# Fitting a nanobody to a basic loop surface on an EVE domain

This site on a bacterial EVE domain-containing protein is mostly loops, where arginines and lysines mingle with threonines and hydrophobic side chains. A binder has to cover the nonpolar patches while compensating the polar groups it removes from water.

Target sequence: MRAYIFQSMPDRFDLSVKLSPQSADAWYATRYRTKMNPGDIVFFWMGGDPKFRGLYGWGTIQSLPYFKKEWNAWAVDIKYDVKFANHIRYEVLLKDHILREMLIFRVKIGTNFLLDDKQLKSLIGLISNMNQTIPNIYQNGN

Starting nanobody: EVQLVESGGGLVQAGGSLRLSCVASGITYLSFYMAWYRQPPGNERDWVATIEGDMTGYADSVKGRFTVSRDNAKNTLYLQMNSLEPEDTATYYCWDDDREIWGQGTLVTVSS

Modelled complex:
Amino acid sequence: MRAYIFQSMPDRFDLSVKLSPQSADAWYATRYRTKMNPGDIVFFWMGGDPKFRGLYGWGTIQSLPYFKKEWNAWAVDIKYDVKFANHIRYEVLLKDHILREMLIFRVKIGTNFLLDDKQLKSLIGLISNMNQTIPNIYQNGN
Amino acid sequence: EVQLVESGGGLVQAGGSLRLSCVASGITYLSFYMAWYRQPPGNERDWVATIEGDMTGYADSVKGRFTVSRDNAKNTLYLQMNSLEPEDTATYYCWDDDREIWGQGTLVTVSS
Repeated sequence: MRAYIFQSMPDRFDLSVKLSPQSADAWYATRYRTKMNPGDIVFFWMGGDPKFRGLYGWGTIQSLPYFKKEWNAWAVDIKYDVKFANHIRYEVLLKDHILREMLIFRVKIGTNFLLDDKQLKSLIGLISNMNQTIPNIYQNGN
Repeated sequence: EVQLVESGGGLVQAGGSLRLSCVASGITYLSFYMAWYRQPPGNERDWVATIEGDMTGYADSVKGRFTVSRDNAKNTLYLQMNSLEPEDTATYYCWDDDREIWGQGTLVTVSS
């Protein structure tokens, strides 16, 4: 099981409005098409203006990547599971020695960013410490 | 069988320009996500630029000086490098994301 950050820009897709728990959507799958599987976790990031930049919630991949004719591009289906009560600002993530090395901080363009195991563990811990909802299925006692 | 071959590197004076090419063979199309990386002598491979569909992005150190583009009819990725600085000296590599392959690299040396 893998985890990703999916990035949107507020002028194209405003996560503060559009992220609705239990709803579904399709997102570009421009990277990692051989790695993405149903059940994989996605953390949703809004880029752009520092005032809004950060994580807004998480969801679950529902399909294998597929070619979506309407977009002339590869896509993957997502279920939105959790919207955070307040977004987690990017500055909070930069203070963590592991999370500051996330690909989204180094490669500043793209939709899909793979998290490694250390980054996923640290991100789950940080979200939990901020009293935000985390996926129960990722608890180490499974 | 599938190969990426970079070319266009060489020796250039600071302030000069070079255009790098990355030609894909053994395939009929470039992946949606293509990128340029560079490896300075004795250092790690660093991200330079990405093209993802119609969108492009650049490392801060090259933004405004480098331009990534592609010609799908020729299966070719380009990197236009202007206002070159000695710090741009590196071997430049092309990355095809769908196939997870690197090119062999092309050396760029920028003299002061």

Numbering is sequential along each chain, with no antibody scheme. All structures and outcomes here are computed from predicted interfaces rather than measured.

## 1. Tyr33His + Thr50Val

Tyr33His + Thr50Val is predicted to destabilize the complex greatly relative to the start. Binder Tyr33 originally lies against target Arg31 and hydrogen-bonds to it, while binder Thr50 meets target Ile109. Histidine may lack tyrosine's reach, but the candidate has no reliable pose in which to check.

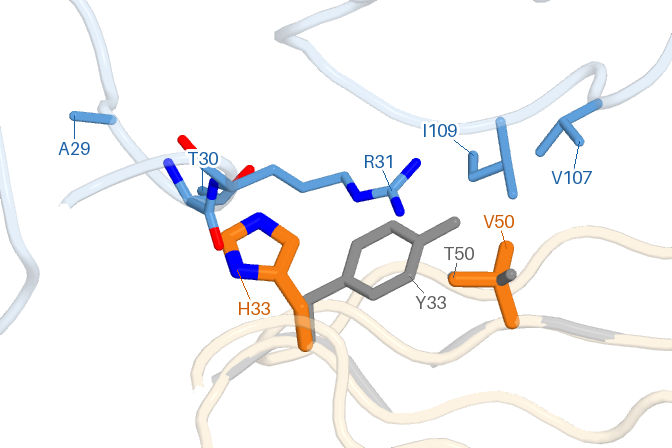
Tyr33His + Thr50Val laid onto the earlier pose near target Arg31 and Ile109, with old side chains gray, new ones orange and target residues blue. The close-ups each come from a single predicted structure, whose polar contacts are dashed; the text counts only contacts that most of the models share.

## 2. Glu52His + Gly57Met

With Glu52His + Gly57Met, predicted affinity falls steeply. In CDR2, binder Glu52 hydrogen-bonds to target Thr30 and Thr111, including the latter's backbone. The new placement is uncertain, but histidine probably cannot reproduce that network, and methionine could crowd target Ile109.

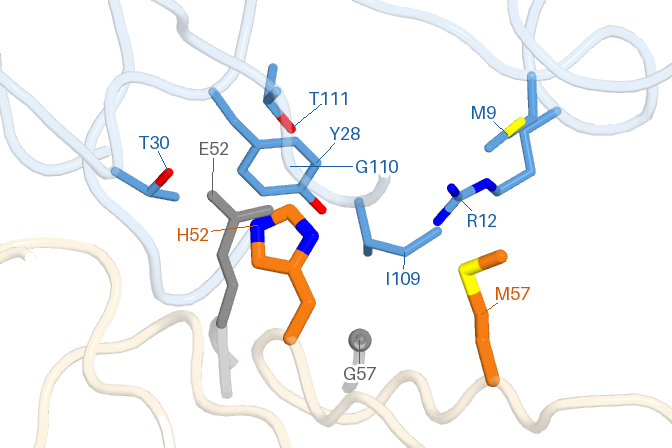
Glu52His + Gly57Met near target Thr30, Ile109 and Thr111.

## 3. Tyr33Phe + Thr56Pro

The modelled interface deteriorates badly with Tyr33Phe + Thr56Pro. Phenylalanine lacks the hydroxyl that binder Tyr33 offers target Arg31, and proline restricts the CDR2 backbone near target Ile109. Either could explain why no dependable pose emerges.

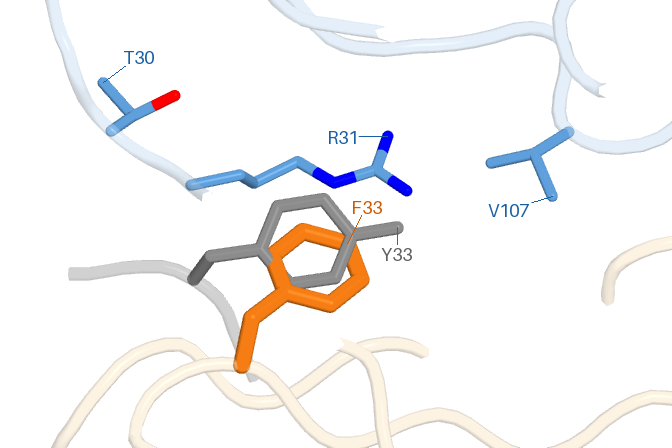
Tyr33Phe near target Thr30, Arg31 and Val107.

## 4. Glu52Val + Glu100Arg

Glu52Val + Glu100Arg is expected to reduce affinity sharply, and the binding geometry is unresolved. Valine's side chain cannot hydrogen-bond to the target threonines, while arginine reverses the CDR3 charge that paired with target Lys35. The start remains the best design so far.

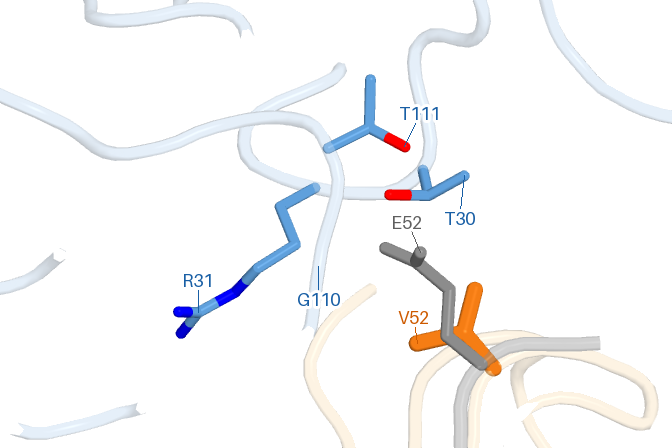
Glu52Val laid onto the earlier pose near target Thr30, Gly110 and Thr111.

## 5. Thr56Ala + Asp98Trp

Thr56Ala + Asp98Trp is predicted to stabilize the complex greatly, and both edits carry forward. In CDR3, binder Asp98 formed a salt bridge with target Arg33. The tryptophan instead nestles among target Ala29, Thr30, Arg31, Arg33, Pro65 and Trp74, with its backbone hydrogen-bonded to Arg33. Binder Asp97 gains a bond to the backbone of target Tyr32, and binder Glu100 trades target Lys35 for Thr34.

Burying a broad indole plausibly outweighs the lost salt bridges. Binder position 56 only grazes target Ile109 before and after, although its contribution is not isolated.

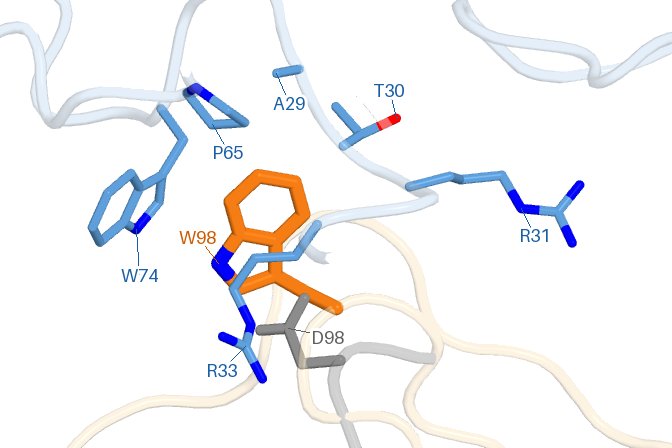
Asp98Trp with target Ala29, Thr30, Arg31, Arg33, Pro65 and Trp74.

## 6. Phe32Asn + Arg99Glu

The modelled interaction gets weaker when Phe32Asn + Arg99Glu is added to candidate 5. Binder position 32, in CDR1, still meets target Thr30, though asparagine offers less surface. The new glutamate only brushes target Arg33, so the seemingly helpful charge reversal yields no salt bridge.

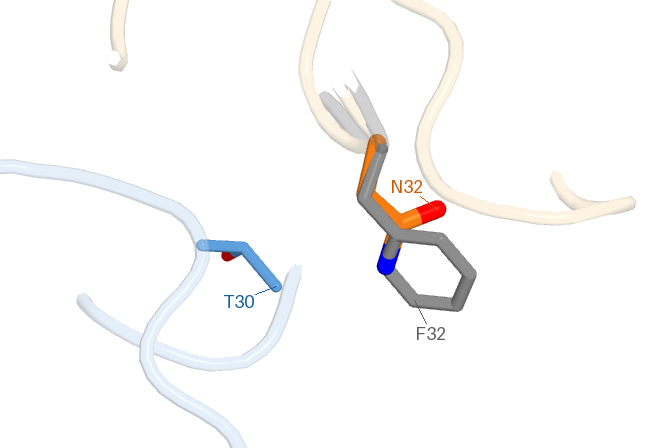
Phe32Asn beside target Thr30.

## 7. Tyr33Leu + Glu52His

Predicted affinity falls sharply with Tyr33Leu + Glu52His. The edits remove the binder groups that hydrogen-bond to target Thr30, Arg31 and Thr111. Those losses are a plausible cause, but the candidate cannot be placed reliably.

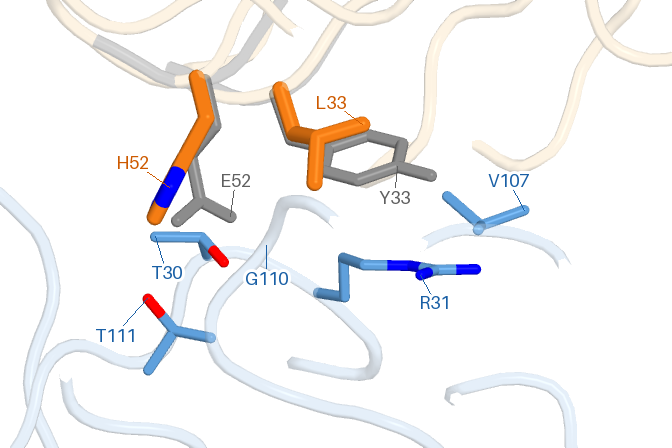
Tyr33Leu + Glu52His near target Thr30, Arg31 and Thr111.

## 8. Phe32Ile + Glu100Val

Phe32Ile + Glu100Val makes the modelled interaction much weaker and leaves the pose in doubt. Isoleucine replaces a flat ring against target Thr30 with a branched chain, and valine cannot keep the glutamate's hydrogen bond to target Thr34. Both may contribute.

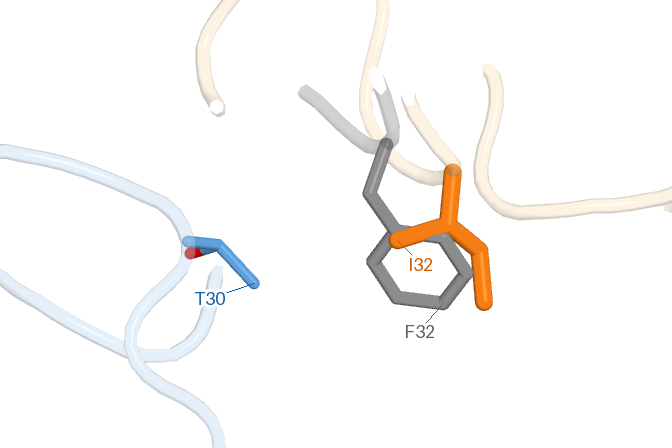
Phe32Ile beside target Thr30.

## 9. Tyr29Asn + Gly57Ala

Tyr29Asn + Gly57Ala is predicted to destabilize the complex severely. Binder Tyr29 and Gly57 only skim target Trp74 and Ile109, respectively, so contacts do not explain the loss of a credible pose. Glycine may allow a backbone shape that CDR2 needs.

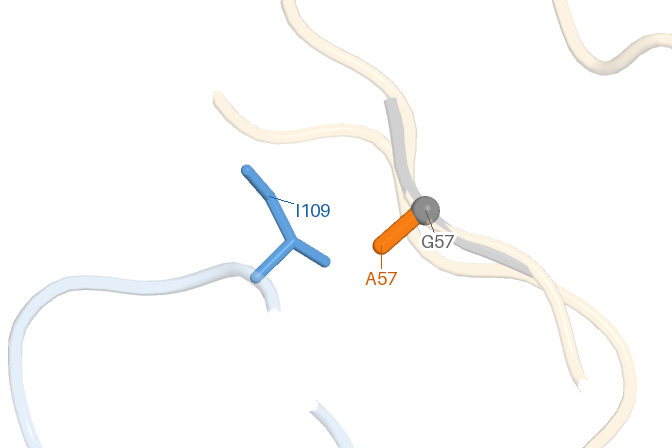
Gly57Ala laid onto the earlier pose beside target Ile109.

## 10. Phe32Tyr + Glu100Gly

With Phe32Tyr + Glu100Gly, the modelled interface deteriorates greatly. Tyrosine adds a hydroxyl to the ring beside target Thr30, while glycine deletes the side chain meeting target Thr34 and may loosen CDR3. No trustworthy pose distinguishes these effects.

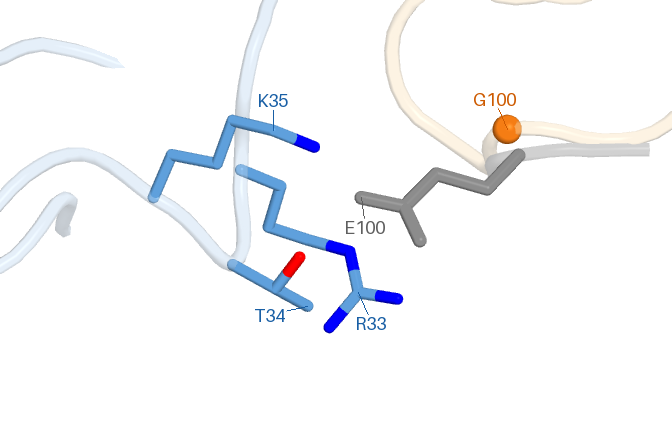
Glu100Gly laid onto the earlier pose near target Arg33, Thr34 and Lys35.

## 11. Met55Leu + Ala56Trp

Met55Leu + Ala56Trp is expected to reduce affinity greatly. Binder Met55 rests on target Ile109, which binder Ala56 scarcely reaches. A branched leucine beside a bulky tryptophan may fit poorly here, although the resulting geometry is uncertain.

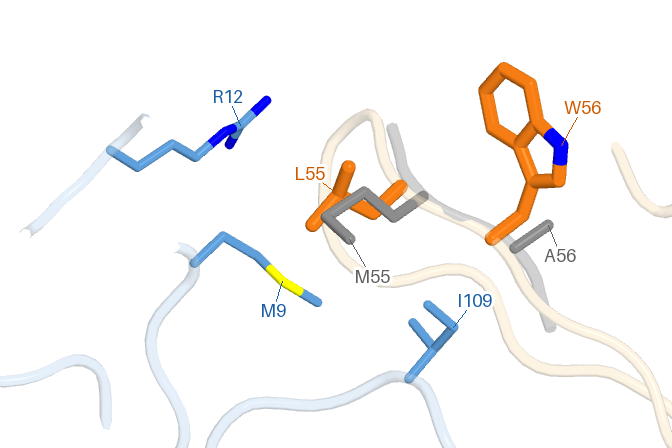
Met55Leu + Ala56Trp near target Met9, Arg12 and Ile109.

## 12. Thr50Ser + Met55Arg

Predicted affinity rises with Thr50Ser + Met55Arg, making this the best design so far. Both old side chains leaned on target Ile109. Serine now hardly reaches it, and arginine lies against target Met9. Arginine's long stem may supply nonpolar contact while its tip stays hydrated, but the two edits cannot be credited separately.

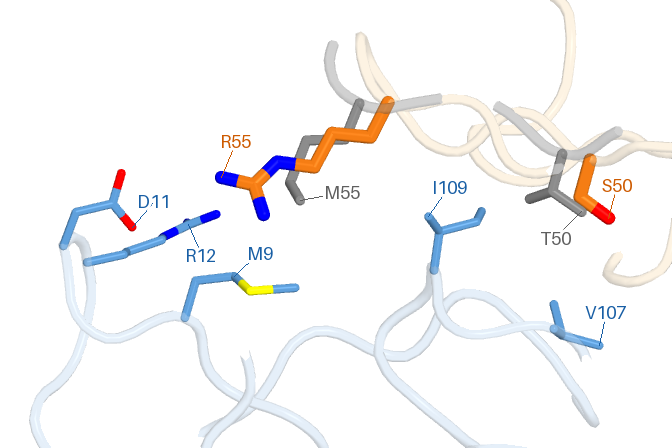
Thr50Ser + Met55Arg near target Met9, Arg12 and Ile109.

## 13. Tyr29Ser + Glu100Gln

Tyr29Ser + Glu100Gln leaves the modelled interaction far weaker than candidate 12's, with no settled pose. Binder Tyr29 had only marginal contact with target Trp74, and glutamine could in principle still bond to target Thr34. Losing negative charge near a basic loop may matter, but the contacts give no clear answer.

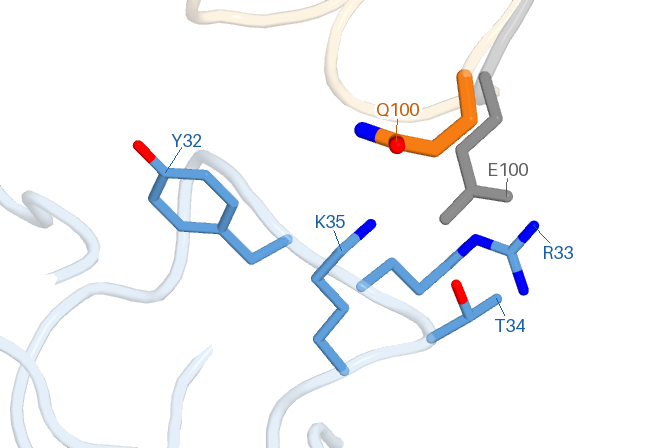
Glu100Gln laid onto the earlier pose near target Arg33, Thr34 and Lys35.

## 14. Tyr33Gly + Arg55Ile

The modelled interface deteriorates sharply with Tyr33Gly + Arg55Ile. Glycine gives up the tyrosine's hold on target Thr30 and Arg31, and CDR3 loses hydrogen bonds to target Tyr32, Arg33 and Thr34. Isoleucine meets target Arg12 and Ile109 instead of Met9, apparently without compensating. The binder's tyrosine may therefore also help position CDR3.

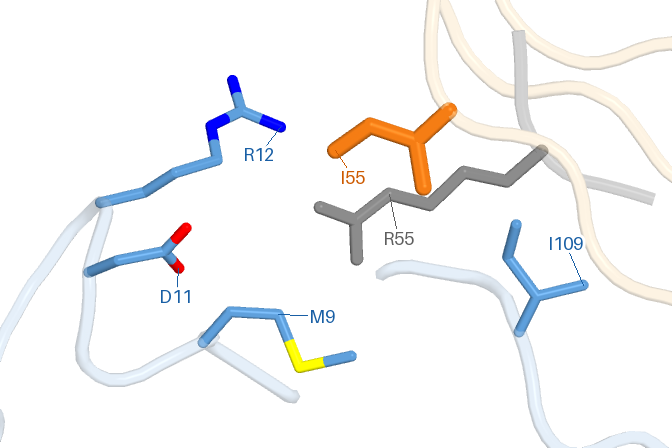
Arg55Ile near target Met9, Arg12 and Ile109.

## 15. Tyr33Val + Ile51Leu

Tyr33Val + Ile51Leu is predicted to destabilize the complex greatly, and no convincing pose appears. Valine is probably too short to replace the tyrosine against target Thr30 and Arg31. Binder Ile51 makes little contact with target Ile109, so any effect of leucine may be indirect.

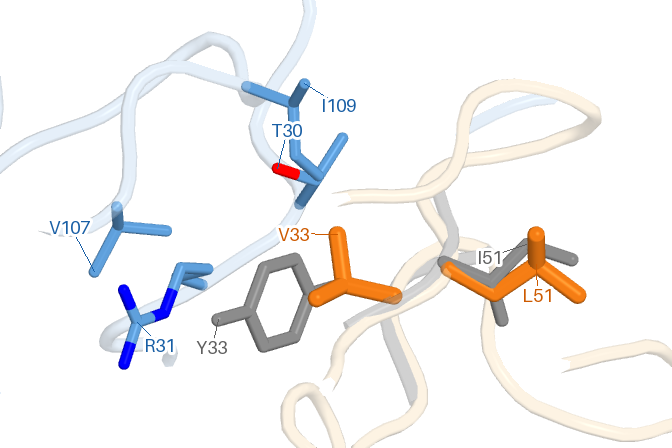
Tyr33Val + Ile51Leu laid onto the earlier pose near target Thr30, Arg31 and Ile109.

## 16. Gly57Ala + Asp97Pro

With Gly57Ala + Asp97Pro, predicted affinity falls steeply. Alanine gains contact with target Ile109. Proline still touches target Arg31 but loses the salt bridge to it and the bond to target Tyr32's backbone. Binder Glu52 also parts from target Thr30, suggesting that the disturbance spreads.

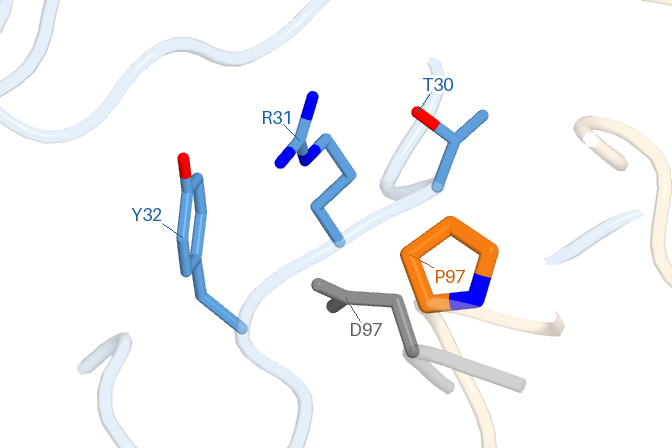
Asp97Pro near target Thr30, Arg31 and Tyr32.

## 17. Phe32Arg + Trp95Gln

Phe32Arg + Trp95Gln is expected to enhance affinity, and both edits are kept. Arginine retains contact with target Thr30 and adds target Tyr28, whose aromatic ring could suit a cation. Binder Asp54 gains a salt bridge with target Arg12, while binder Tyr33 and Trp47 reach target Gly110 and Arg106, respectively. Binder position 95 has no persistent target contact either way, but could influence loop shape.

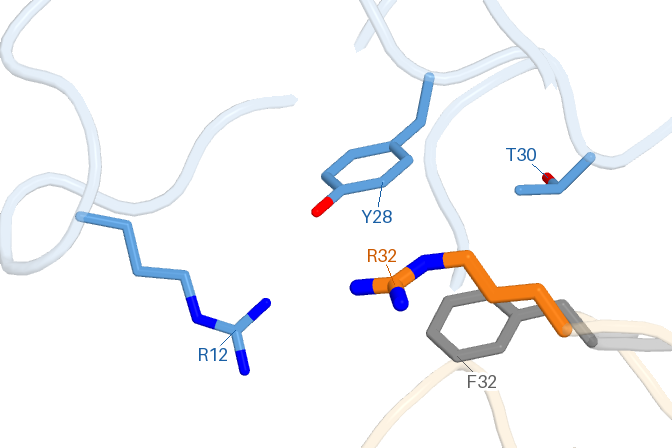
Phe32Arg with target Arg12, Tyr28 and Thr30.

## 18. Tyr29Asn + Asp97Gly

Tyr29Asn + Asp97Gly leaves predicted affinity about level with candidate 17, so neither edit is kept. Binder position 29 loses only a glancing contact with target Phe67. Glycine forfeits the salt bridge to target Arg31 but bonds backbone to backbone with target Tyr32, as binder Trp98 now does with target Thr30 and Arg33.

This pairing may offset the lost charge. It also suggests that candidate 16 suffers more from proline or Gly57Ala than from the missing salt bridge.

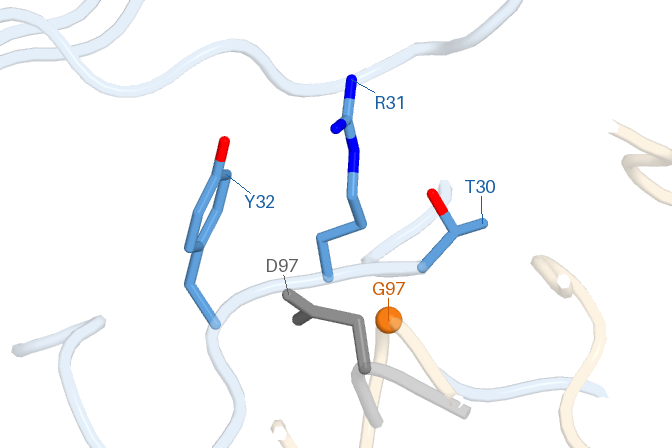
Asp97Gly near target Thr30, Arg31 and Tyr32.

## What this target wants from a binder

Candidate 17 is the overall best, with a modelled interaction far stronger than the start's. It carries Phe32Arg + Thr50Ser + Met55Arg + Thr56Ala + Trp95Gln + Asp98Trp.

Final sequence: EVQLVESGGGLVQAGGSLRLSCVASGITYLSRYMAWYRQPPGNERDWVASIEGDRAGYADSVKGRFTVSRDNAKNTLYLQMNSLEPEDTATYYCQDDWREIWGQGTLVTVSS

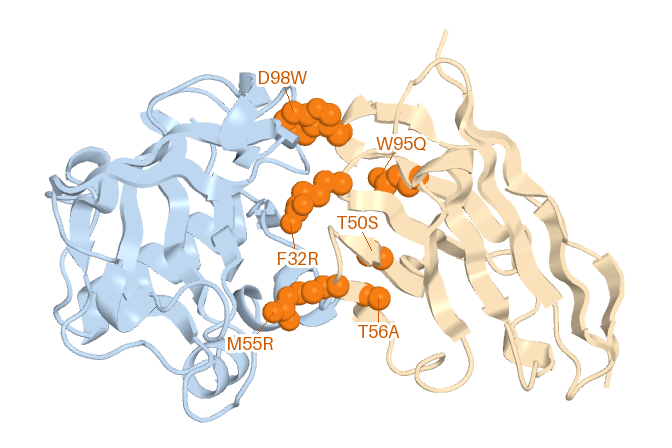
The final complex, with the target pale blue, the binder pale orange and side chains that differ from the start as orange spheres.

The predictions favor a binder with a large aromatic at 98 reaching target Pro65 and Trp74, tyrosine at 33 against target Arg31, and glutamate at 52 bonded to target Thr30 and Thr111. Around that core, binder Trp47 covers target Arg106 and Val107, and binder Asp54 and Asp60 pair with target Arg12 and Lys108. Fit appears to matter alongside charge: arginines at binder 32 and 55 suit this basic site, while the salt bridge from binder 97 seems replaceable.

Because the edits come in pairs, the cautions are inferences. The predictions favor leaving binder Tyr33, Glu52, Gly57 and Glu100 alone, keeping position 56 small, and avoiding proline at 56 and 97.